The target is a bacterial thioredoxin family protein.

Target sequence: MLKIQVVGSGCPSCQKLEAVCREIVSENQMEAEIEKITDFHQFADLGILLTPGLLINGKVASMGKIPVKATIKSWLDAANQ

Starting antibody Fv, numbered sequentially along each chain: VH: QVQLVQSGAEVKKPGASVKVSCKASGYTFTDHDINWMRQAPGQGLEWMGWIIVSESVPTYADKFQGRVTFTLDTSISTAYMELSRLRSDDTAVYYCARTGGGDEYFGAFDIWGQGTLVTVSS VL: DVVMTQSPLSLPVTLGQPASISCRSSQSGPPLIWRQHLHWYLQKPGQSPQLLIYEVSKRASGVPDRFSGSGSGTDFTLKISRVEAEDVGVYYCMQTVQSPVTFGQGTKLEIK

Predicted complex (target, then binder):
Amino acid sequence: MLKIQVVGSGCPSCQKLEAVCREIVSENQMEAEIEKITDFHQFADLGILLTPGLLINGKVASMGKIPVKATIKSWLDAANQ
Amino acid sequence: QVQLVQSGAEVKKPGASVKVSCKASGYTFTDHDINWMRQAPGQGLEWMGWIIVSESVPTYADKFQGRVTFTLDTSISTAYMELSRLRSDDTAVYYCARTGGGDEYFGAFDIWGQGTLVTVSS
Amino acid sequence: DVVMTQSPLSLPVTLGQPASISCRSSQSGPPLIWRQHLHWYLQKPGQSPQLLIYEVSKRASGVPDRFSGSGSGTDFTLKISRVEAEDVGVYYCMQTVQSPVTFGQGTKLEIK
């Protein structure tokens, strides 16, 4: 089961990253849990200094950008092994 | 030249619906998202929500949830906003705007449509 | 929702003089995040808004260097070093830190 965390203060960019992640999971029939983290006080503990942040299985994959969809899929595929 | 061109002014009665179009040109439509704002006469700007064009996923501000719908026709590079159950306080100029920067996160709105006046009166 | 409060709401200025517009957010947060998400627009009379400043301090394409932005924390400022006739209009700050996206009330700049 993949654990995907989208970190952001509820910003539109954060919503876009979440939407892209949900579509990848749905299109590829992945078993995944997608969590939104919106409390600023949690960001530093997760290693996120810029939003949107993406964590895959607890590890920071990106921050401060929305990676290309194909790149996110590649990361999720690698983590799903 | 990058531009967003909106449909013409509308006059509606309370309870009706209005659908405003926003046609993009001069850029790849799916590379930028579309935001919708309105501005009542003499008032400030109010964000209504946005649609992620590449994913066709809308998000609506809570105030408009249940009354507004954002749709796309990517074959003609056009976004639409439909507002239903109109009231007199929906009288406003409605704007579409694209998210600028083209990059990794939600940026400023760098290109705006010319606006569409919607008047709701009995 | 994040409330953006502008001051002043009305700003009469003599041609050639400086102008300063304040924008304050109702919520604070990590400074680097806020720098990504605070923008300024000018709506000239009878026109749609146009982007002036993005990410606190970056001028949009074609914006003269007499416009500058600064700020941190909850307080952000737009400055015009020398006001020209074409600067007349309503200035709005906008935050994209949180949904819903919110604008300040607007500051109407007029030549006196």
């Amino acid at each position: 089961m993949l654990k995907i965390q989208v970190v952001g203060s509820g910003c539109p960019s954060c919503q876009k990253l979440e939407a892209v992640c949900r579509e990848i999971v749905s299109e590829n029939q992945m078993e995944a849990e997608i969590e939104k983290i919106t409390d600023f006080h949690q960001f530093a503990d997760l290693g996120i200094l810029l939003t949107p942040g993406l964590l895959i299985n607890g590890k920071v994959a990106s921050m401060g950008k929305i990676p290309v969809k194909a790149t996110i899929k590649s990361w999720l595929d690698a983590a799903n092994q | 030249q990058v531009q967003l061109v909106q449909s013409g002014a509308e006059v509606k009665k309370p309870g009706a619906s209005v659908k405003v179009s926003c046609k993009a040109s001069g850029y790849t439509f799916t590379d930028h998202d579309i935001n919708w704002m309105r501005q009542a006469p003499g008032q400030g700007l109010e964000w209504m929500g946005w649609i992620i064009v590449s994913e066709s996923v809308p998000t609506y501000a809570d105030k408009f949830q249940g009354r507004v719908t954002f749709t796309l026709d990517t074959s003609i590079s056009t976004a639409y906003m439909e507002l239903s159950r109109l009231r007199s306080d929906d009288t406003a100029v409605y704007y579409c705007a694209r998210t600028g920067g083209g990059d990794e996160y939600f940026g400023a709105f760098d290109i705006w449509g010319q606006g569409t006046l919607v008047t709701v009166s009995s | 929702d994040v409330v953006m409060t502008q001051s002043p709401l009305s700003l009469p200025v003599t041609l050639g003089q400086p102008a300063s517009i304040s924008c304050r957010s109702s919520q604070s947060g990590p400074p680097l995040i806020w720098r990504q998400h605070l923008h300024w627009y000018l709506q000239k009379p009878g026109q749609s808004p146009q982007l002036l400043i993005y990410e606190v301090s970056k001028r949009a394409s074609g914006v003269p260097d007499r416009f500058s932005g600064s700020g941190s924390g909850t307080d952000f400022t737009l400055k015009i070093s020398r006001v020209e006739a074409e600067d007349v209009g309503v200035y709005y700050c906008m935050q994209t830190v949180q949904s819903p996206v919110t604008f300040g009330q607007g500051t109407k700049l007029e030549i006196k």

Every structure and outcome here is computed, and none comes from a measurement.

The first variant, H:E55L in CDR-H2, makes predicted binding much stronger (H: and L: mark the antibody's heavy and light chains; target residues have no prefix). The starting design cannot be placed reliably on the target, whereas this variant settles with its leucine against A19 and V20. That nonpolar patch of helix probably suits leucine better than a charged glutamate, which is costly to shield from water. The variant becomes the incumbent, the design to which further mutations are applied.

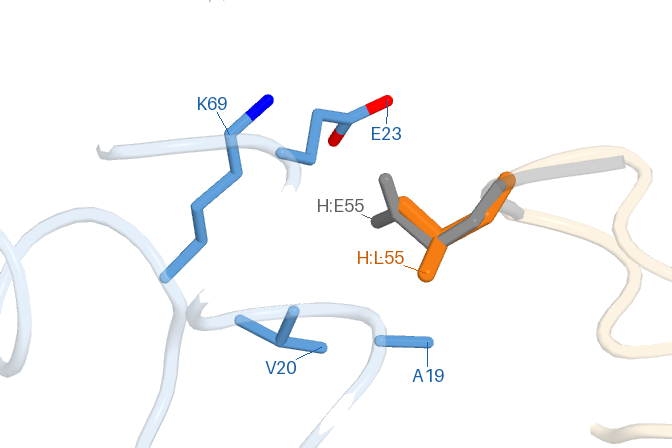
H:E55L, with the old side chain in gray, the new one in orange, and target residues A19, V20, E23 and K69 in blue. Only one of the repeated predictions is pictured each time, with dashes for its possible hydrogen bonds; a bond that most other predictions lack is treated as absent in the text.

Combining H:L55H with L:L32K leaves predicted binding much weaker than the incumbent's. H:L55 lay against A19 and V20, and L:L32 grazed L49 and L50, but now no dependable pose emerges. Both mutations bring polar groups to nonpolar surfaces, so either could be responsible.

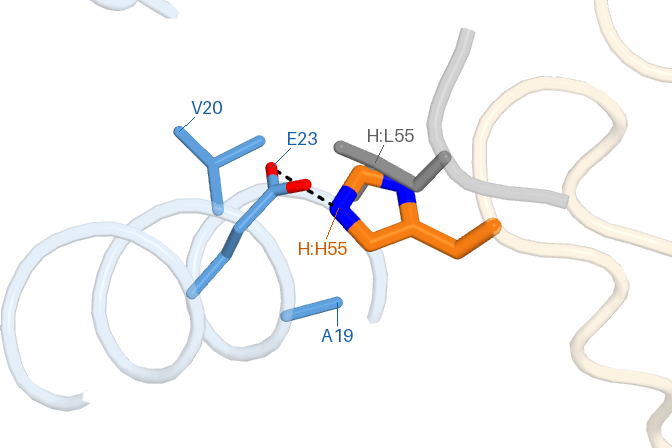
H:L55H beside target residues A19, V20 and E23.

With L:S28G and L:L32I, both in CDR-L1, predicted binding is about the same. The glycine brushes F40, where serine had no lasting contact, and the isoleucine rests on L49, where leucine only skimmed L49 and L50. Swapping one aliphatic side chain for another seems tolerated here, but neither mutation is kept.

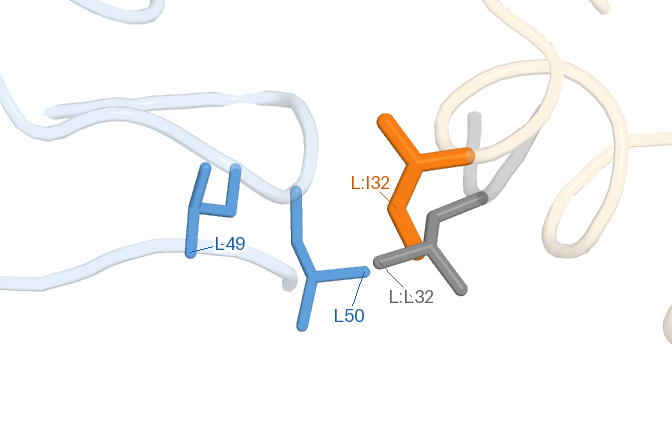
L:L32I with target residues L49 and L50.

Predicted binding is weaker with H:W50I and L:S99N. The tryptophan covered P12 and K16, while the smaller isoleucine reaches only P12. The asparagine keeps the backbone hydrogen bond to G10, adds hydrogen bonds to the G10 backbone and Q15, and lies against G10 and P12; L:H37 also gains a hydrogen bond to T51. Losing the broad aromatic surface may outweigh these additions, though the mutations are not tested separately.

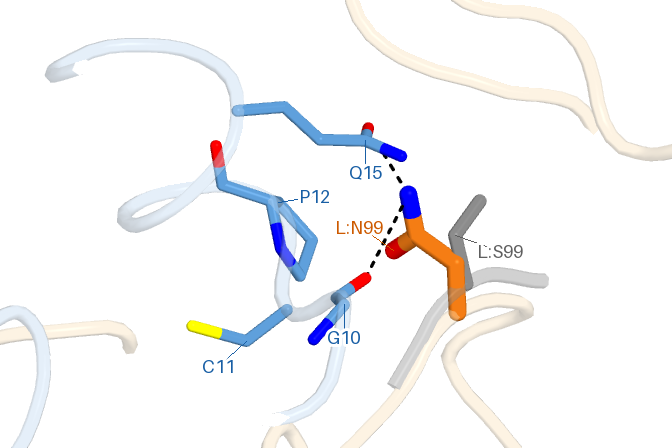
L:S99N among target residues G10, C11, P12 and Q15.

H:F106T together with L:V101P leaves predicted binding essentially unchanged. Threonine gives up the phenylalanine's contact with S13, but neighbouring H:Y105 now meets S13 and I66. Proline sits more firmly on P12 than valine did, L:H37 gains a hydrogen bond to T51, and L:V97 loses its backbone bond to C11. The gains and losses may cancel, and the incumbent stays.

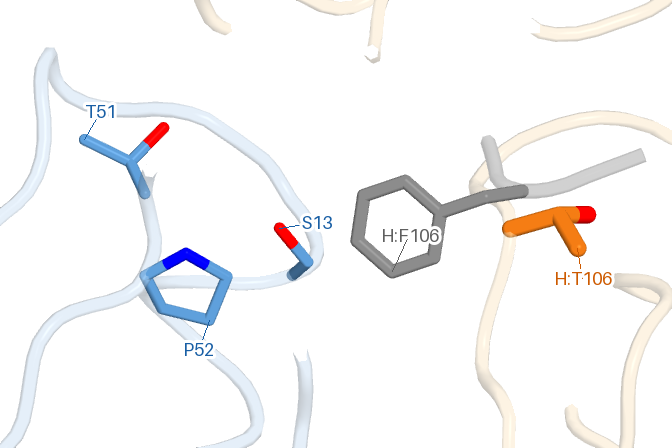
H:F106T with target residues S13, T51 and P52.

The CDR-H2 pair H:S54E and H:V57K gives stronger predicted binding. Neither original residue touched the target consistently; now the glutamate just reaches K69 and the lysine just reaches A19. A negative charge near K69 could be favorable, but no salt bridge is seen, and such light contacts do not reveal which mutation matters. Both join H:E55L in the new incumbent.

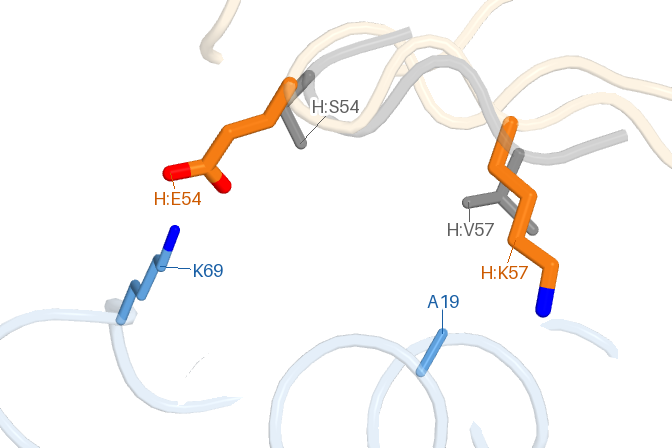
H:S54E and H:V57K with target residues A19 and K69.

L:P30N makes no appreciable difference to predicted binding. Asparagine lies against F40 just as proline did, and L:Q36 picks up packing against T51. The F40 contact apparently does not require proline's rigid ring. The incumbent retains its proline.

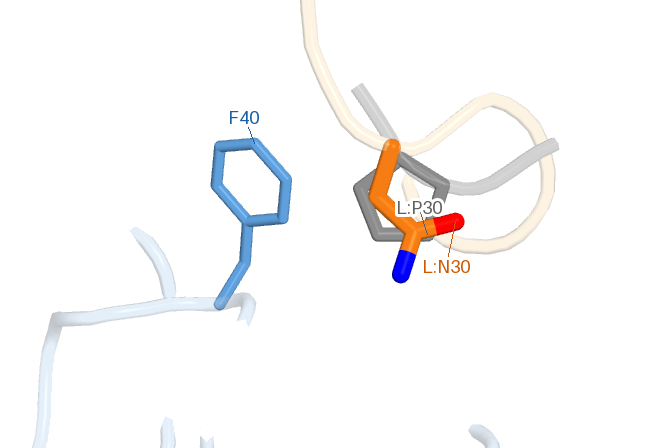
L:P30N next to target residue F40.

When H:I52E is paired with L:Q98W, predicted binding becomes much weaker. The isoleucine leaned on K16 and the glutamine lightly touched the loop from S9 to P12, but the variant has no trustworthy placement. Glutamate may be a poor partner for the hydrocarbon part of K16, or tryptophan may be too large to fit beside the loop.

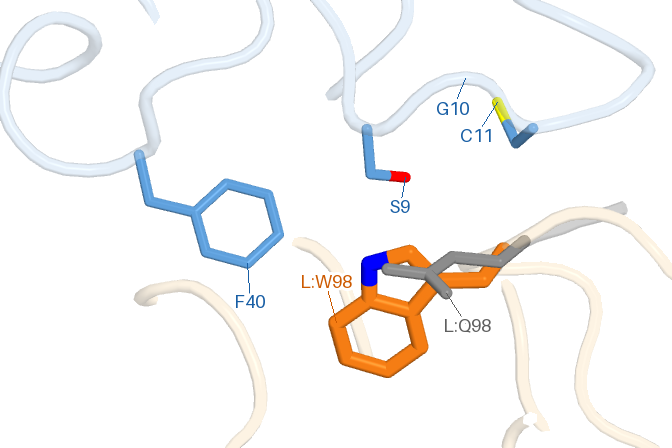
L:Q98W with target residues S9, G10, C11 and F40.

A variant carrying H:I52D and H:D103Y also shows much weaker predicted binding. It replaces the isoleucine on K16 and an aspartate that grazed K65, and its position on the target is again uncertain. An acid near K16 might look like an opportunity for a salt bridge, but lysine also has a long nonpolar stem, which isoleucine probably suits better. Removing the negative charge near K65 could contribute as well.

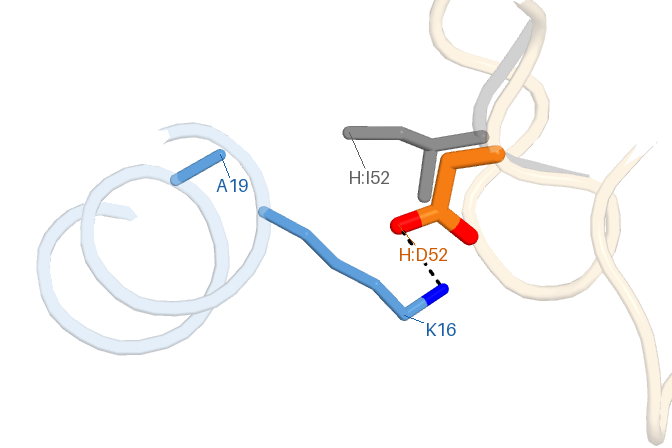
H:I52D beside target residues K16 and A19.

In CDR-L3, L:V97I with L:V101Y makes predicted binding much weaker. Isoleucine preserves the backbone hydrogen bonds to S9 and C11. Tyrosine, replacing a valine that only brushed P12, presses against C11 and P12 and hydrogen bonds to Q15 and the G10 backbone. Elsewhere, H:K57 gains packing on A19 and L:T96 on P12, while H:F106 loses it on K65 and L:Q36 on L50. The bulky ring may shift the overall fit, but the contacts do not readily explain so large a drop.

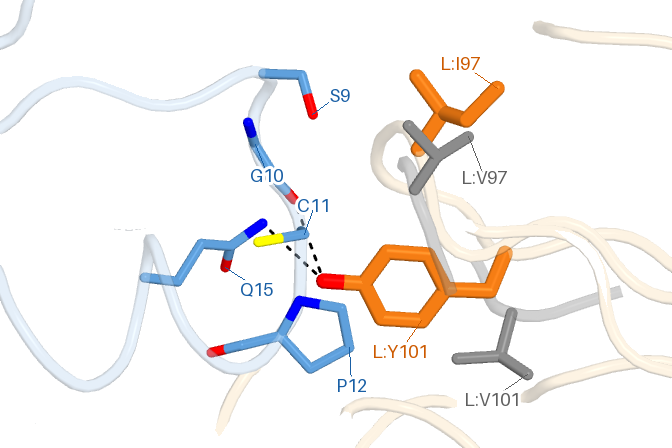
L:V97I and L:V101Y with target residues S9, G10, C11, P12 and Q15.

Predicted binding is stronger with H:P58T and L:V97Y. Tyrosine retains the backbone hydrogen bonds to S9 and C11 and adds packing against S9, while H:F106 gains contact with I66. Neither proline nor threonine at H:58 steadily touches the target. The added tyrosine surface is therefore the more direct explanation, although an effect of threonine on the shape of CDR-H2 cannot be excluded. Both mutations pass into the incumbent.

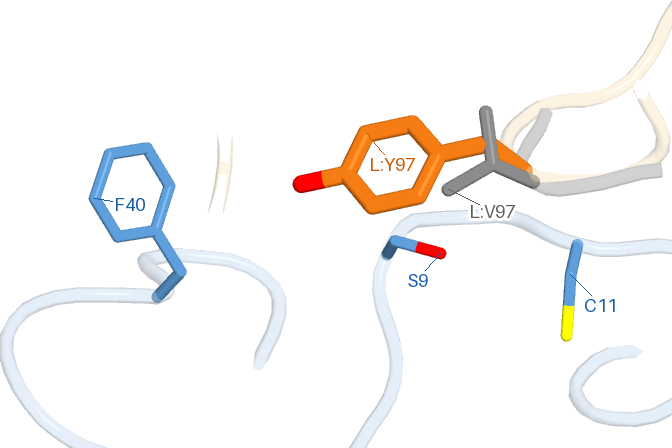
L:V97Y with target residues S9, C11 and F40.

After L:S28A, predicted binding stays about level. Alanine makes glancing contact with F40, where serine had none that lasted, much as glycine did earlier. This position seems to lie at the rim of the interface, where these small residues are interchangeable. The mutation is not carried forward.

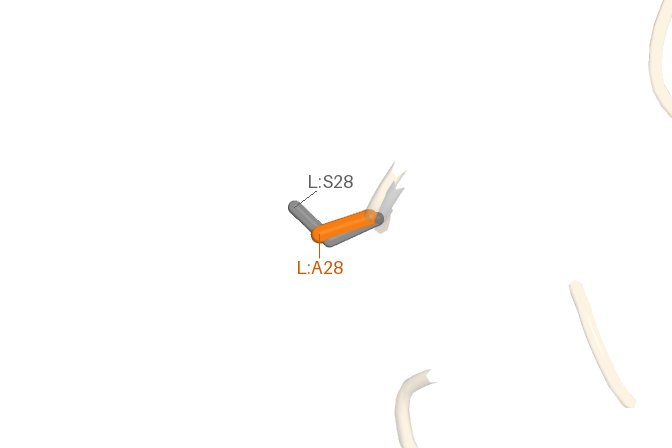
L:S28A, with no target residue near enough to be drawn.

The CDR-L1 mutations L:I33L and L:Q36V yield weaker predicted binding. Leucine keeps the isoleucine's contact with F43 but trades T51 for L50. Valine still meets L50, yet the glutamine's hydrogen bond to the T51 backbone is gone, as expected for a nonpolar side chain. L:H37 forms new hydrogen bonds to the backbone and side chain of T51, which apparently do not make up for the altered fit.

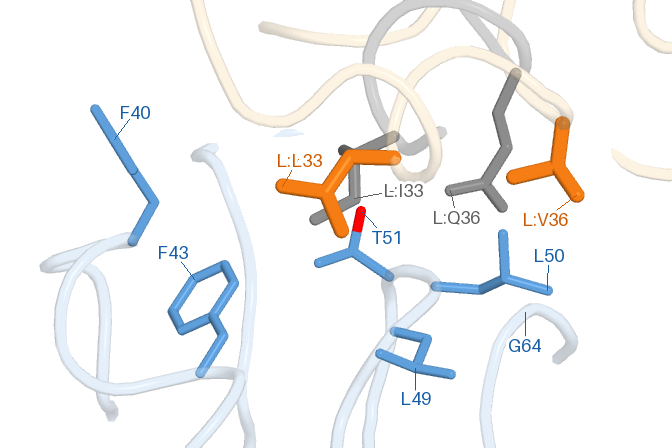
L:I33L and L:Q36V with target residues F40, F43, L49, L50, T51 and G64.

H:I52E, this time with L:H37N, gives much weaker predicted binding. Here a pose survives, and the glutamate lies against K16 without forming a salt bridge. Asparagine loses the histidine's contact with C11, and H:F106 comes away from I66. Every variant with an acid at H:52 has fared badly, which suggests a preference for a nonpolar residue, but each carries a second mutation that could share the blame.

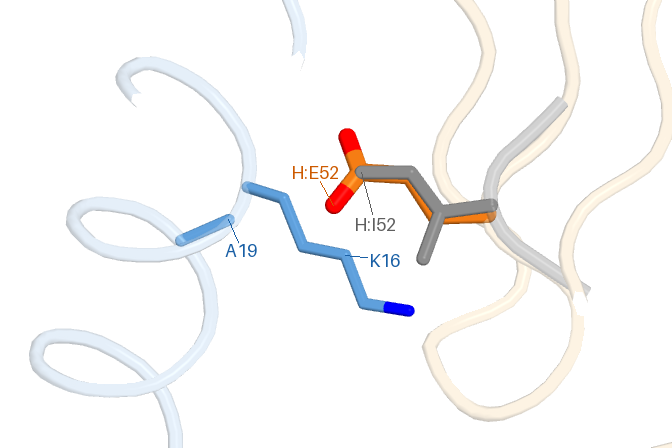
H:I52E beside target residues K16 and A19.

With H:D33L alone, in CDR-H1, predicted binding is much weaker. The aspartate both packed against K16 and formed a salt bridge with it; with leucine, the antibody can no longer be placed with confidence. Leucine has a similar branched shape but no charge, so the charge pairing is probably what this position supplies.

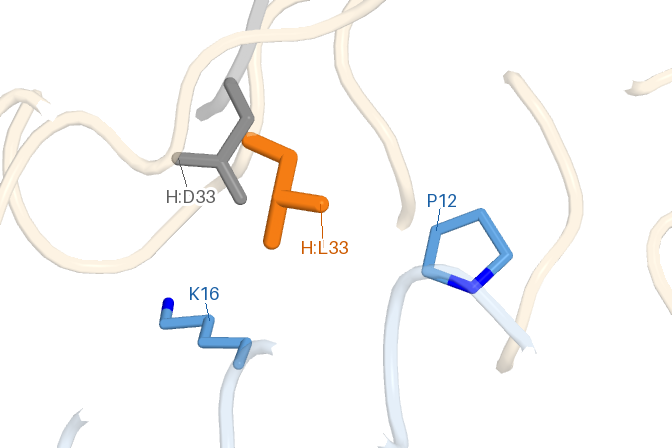
H:D33L with target residues P12 and K16.

Introducing L:Q36G and L:S99H makes predicted binding much weaker. Glycine forfeits the glutamine's packing on L50 and its hydrogen bond to the T51 backbone. Histidine keeps the backbone bond to G10, but nearby L:Y97 loses its own to C11. New hydrogen bonds from L:H37 to T51 and packing of L:Q98 on S9 do not appear to compensate. The missing glutamine side chain, a displaced CDR-L3, or both could explain the result.

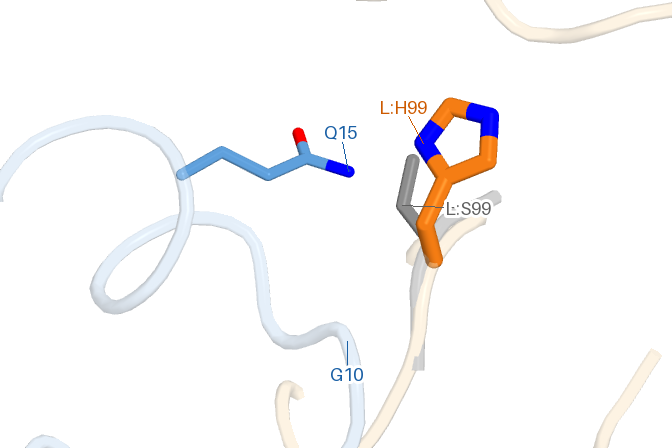
L:S99H with target residues G10 and Q15.

The best design overall is the incumbent carrying H:S54E, H:E55L, H:V57K, H:P58T and L:V97Y. Its predicted binding is much stronger than the starting design's, and its interface is modelled with confidence.

Final sequence: VH: QVQLVQSGAEVKKPGASVKVSCKASGYTFTDHDINWMRQAPGQGLEWMGWIIVELSKTTYADKFQGRVTFTLDTSISTAYMELSRLRSDDTAVYYCARTGGGDEYFGAFDIWGQGTLVTVSS VL: DVVMTQSPLSLPVTLGQPASISCRSSQSGPPLIWRQHLHWYLQKPGQSPQLLIYEVSKRASGVPDRFSGSGSGTDFTLKISRVEAEDVGVYYCMQTYQSPVTFGQGTKLEIK

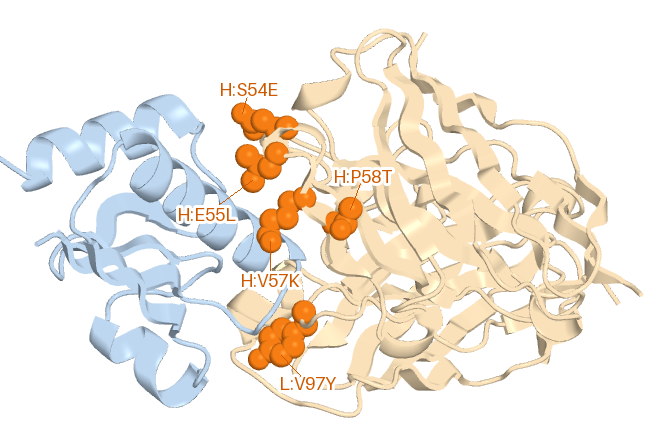
The whole final complex, with the target in pale blue, the binder in pale orange, and side chains that differ from the start as orange spheres.

Along the target's helix from P12 to E23, the predictions favor nonpolar packing around a well-placed charge. The clearest evidence, from single mutations, supports leucine at H:55 against A19, V20 and E23, and aspartate at H:33 paired with K16. Paired mutations suggest that K16 is also best flanked by a large aromatic at H:50 and an aliphatic residue at H:52. Glutamate at H:54 and lysine at H:57 are favored as a pair. H:F106 spans S13, P52, K65 and I66, although an earlier variant replaces it without net cost.

On the light chain, the predictions favor backbone hydrogen bonds from L:Y97 and L:S99 to the target's S9 to C11 loop, supported by L:Q98 and L:H37; the tyrosine is favored in company with H:T58. Around F43, L50 and T51, they favor the nonpolar L:I33 alongside L:Q36, which can both pack and hydrogen bond. L:28, L:30 and L:32 tolerate modest changes.

The predictions argue against glutamate at H:55 and against losing the acid at H:33. Less certainly, because the mutations come in pairs, they disfavor acids at H:52, polar replacements for H:L55 and L:L32, a shorter side chain at L:36, and bulky aromatics at L:98 or L:101. Extra hydrogen bonds do not by themselves bring stronger predicted binding, since several variants gain them while giving up existing contacts and end up behind the incumbent.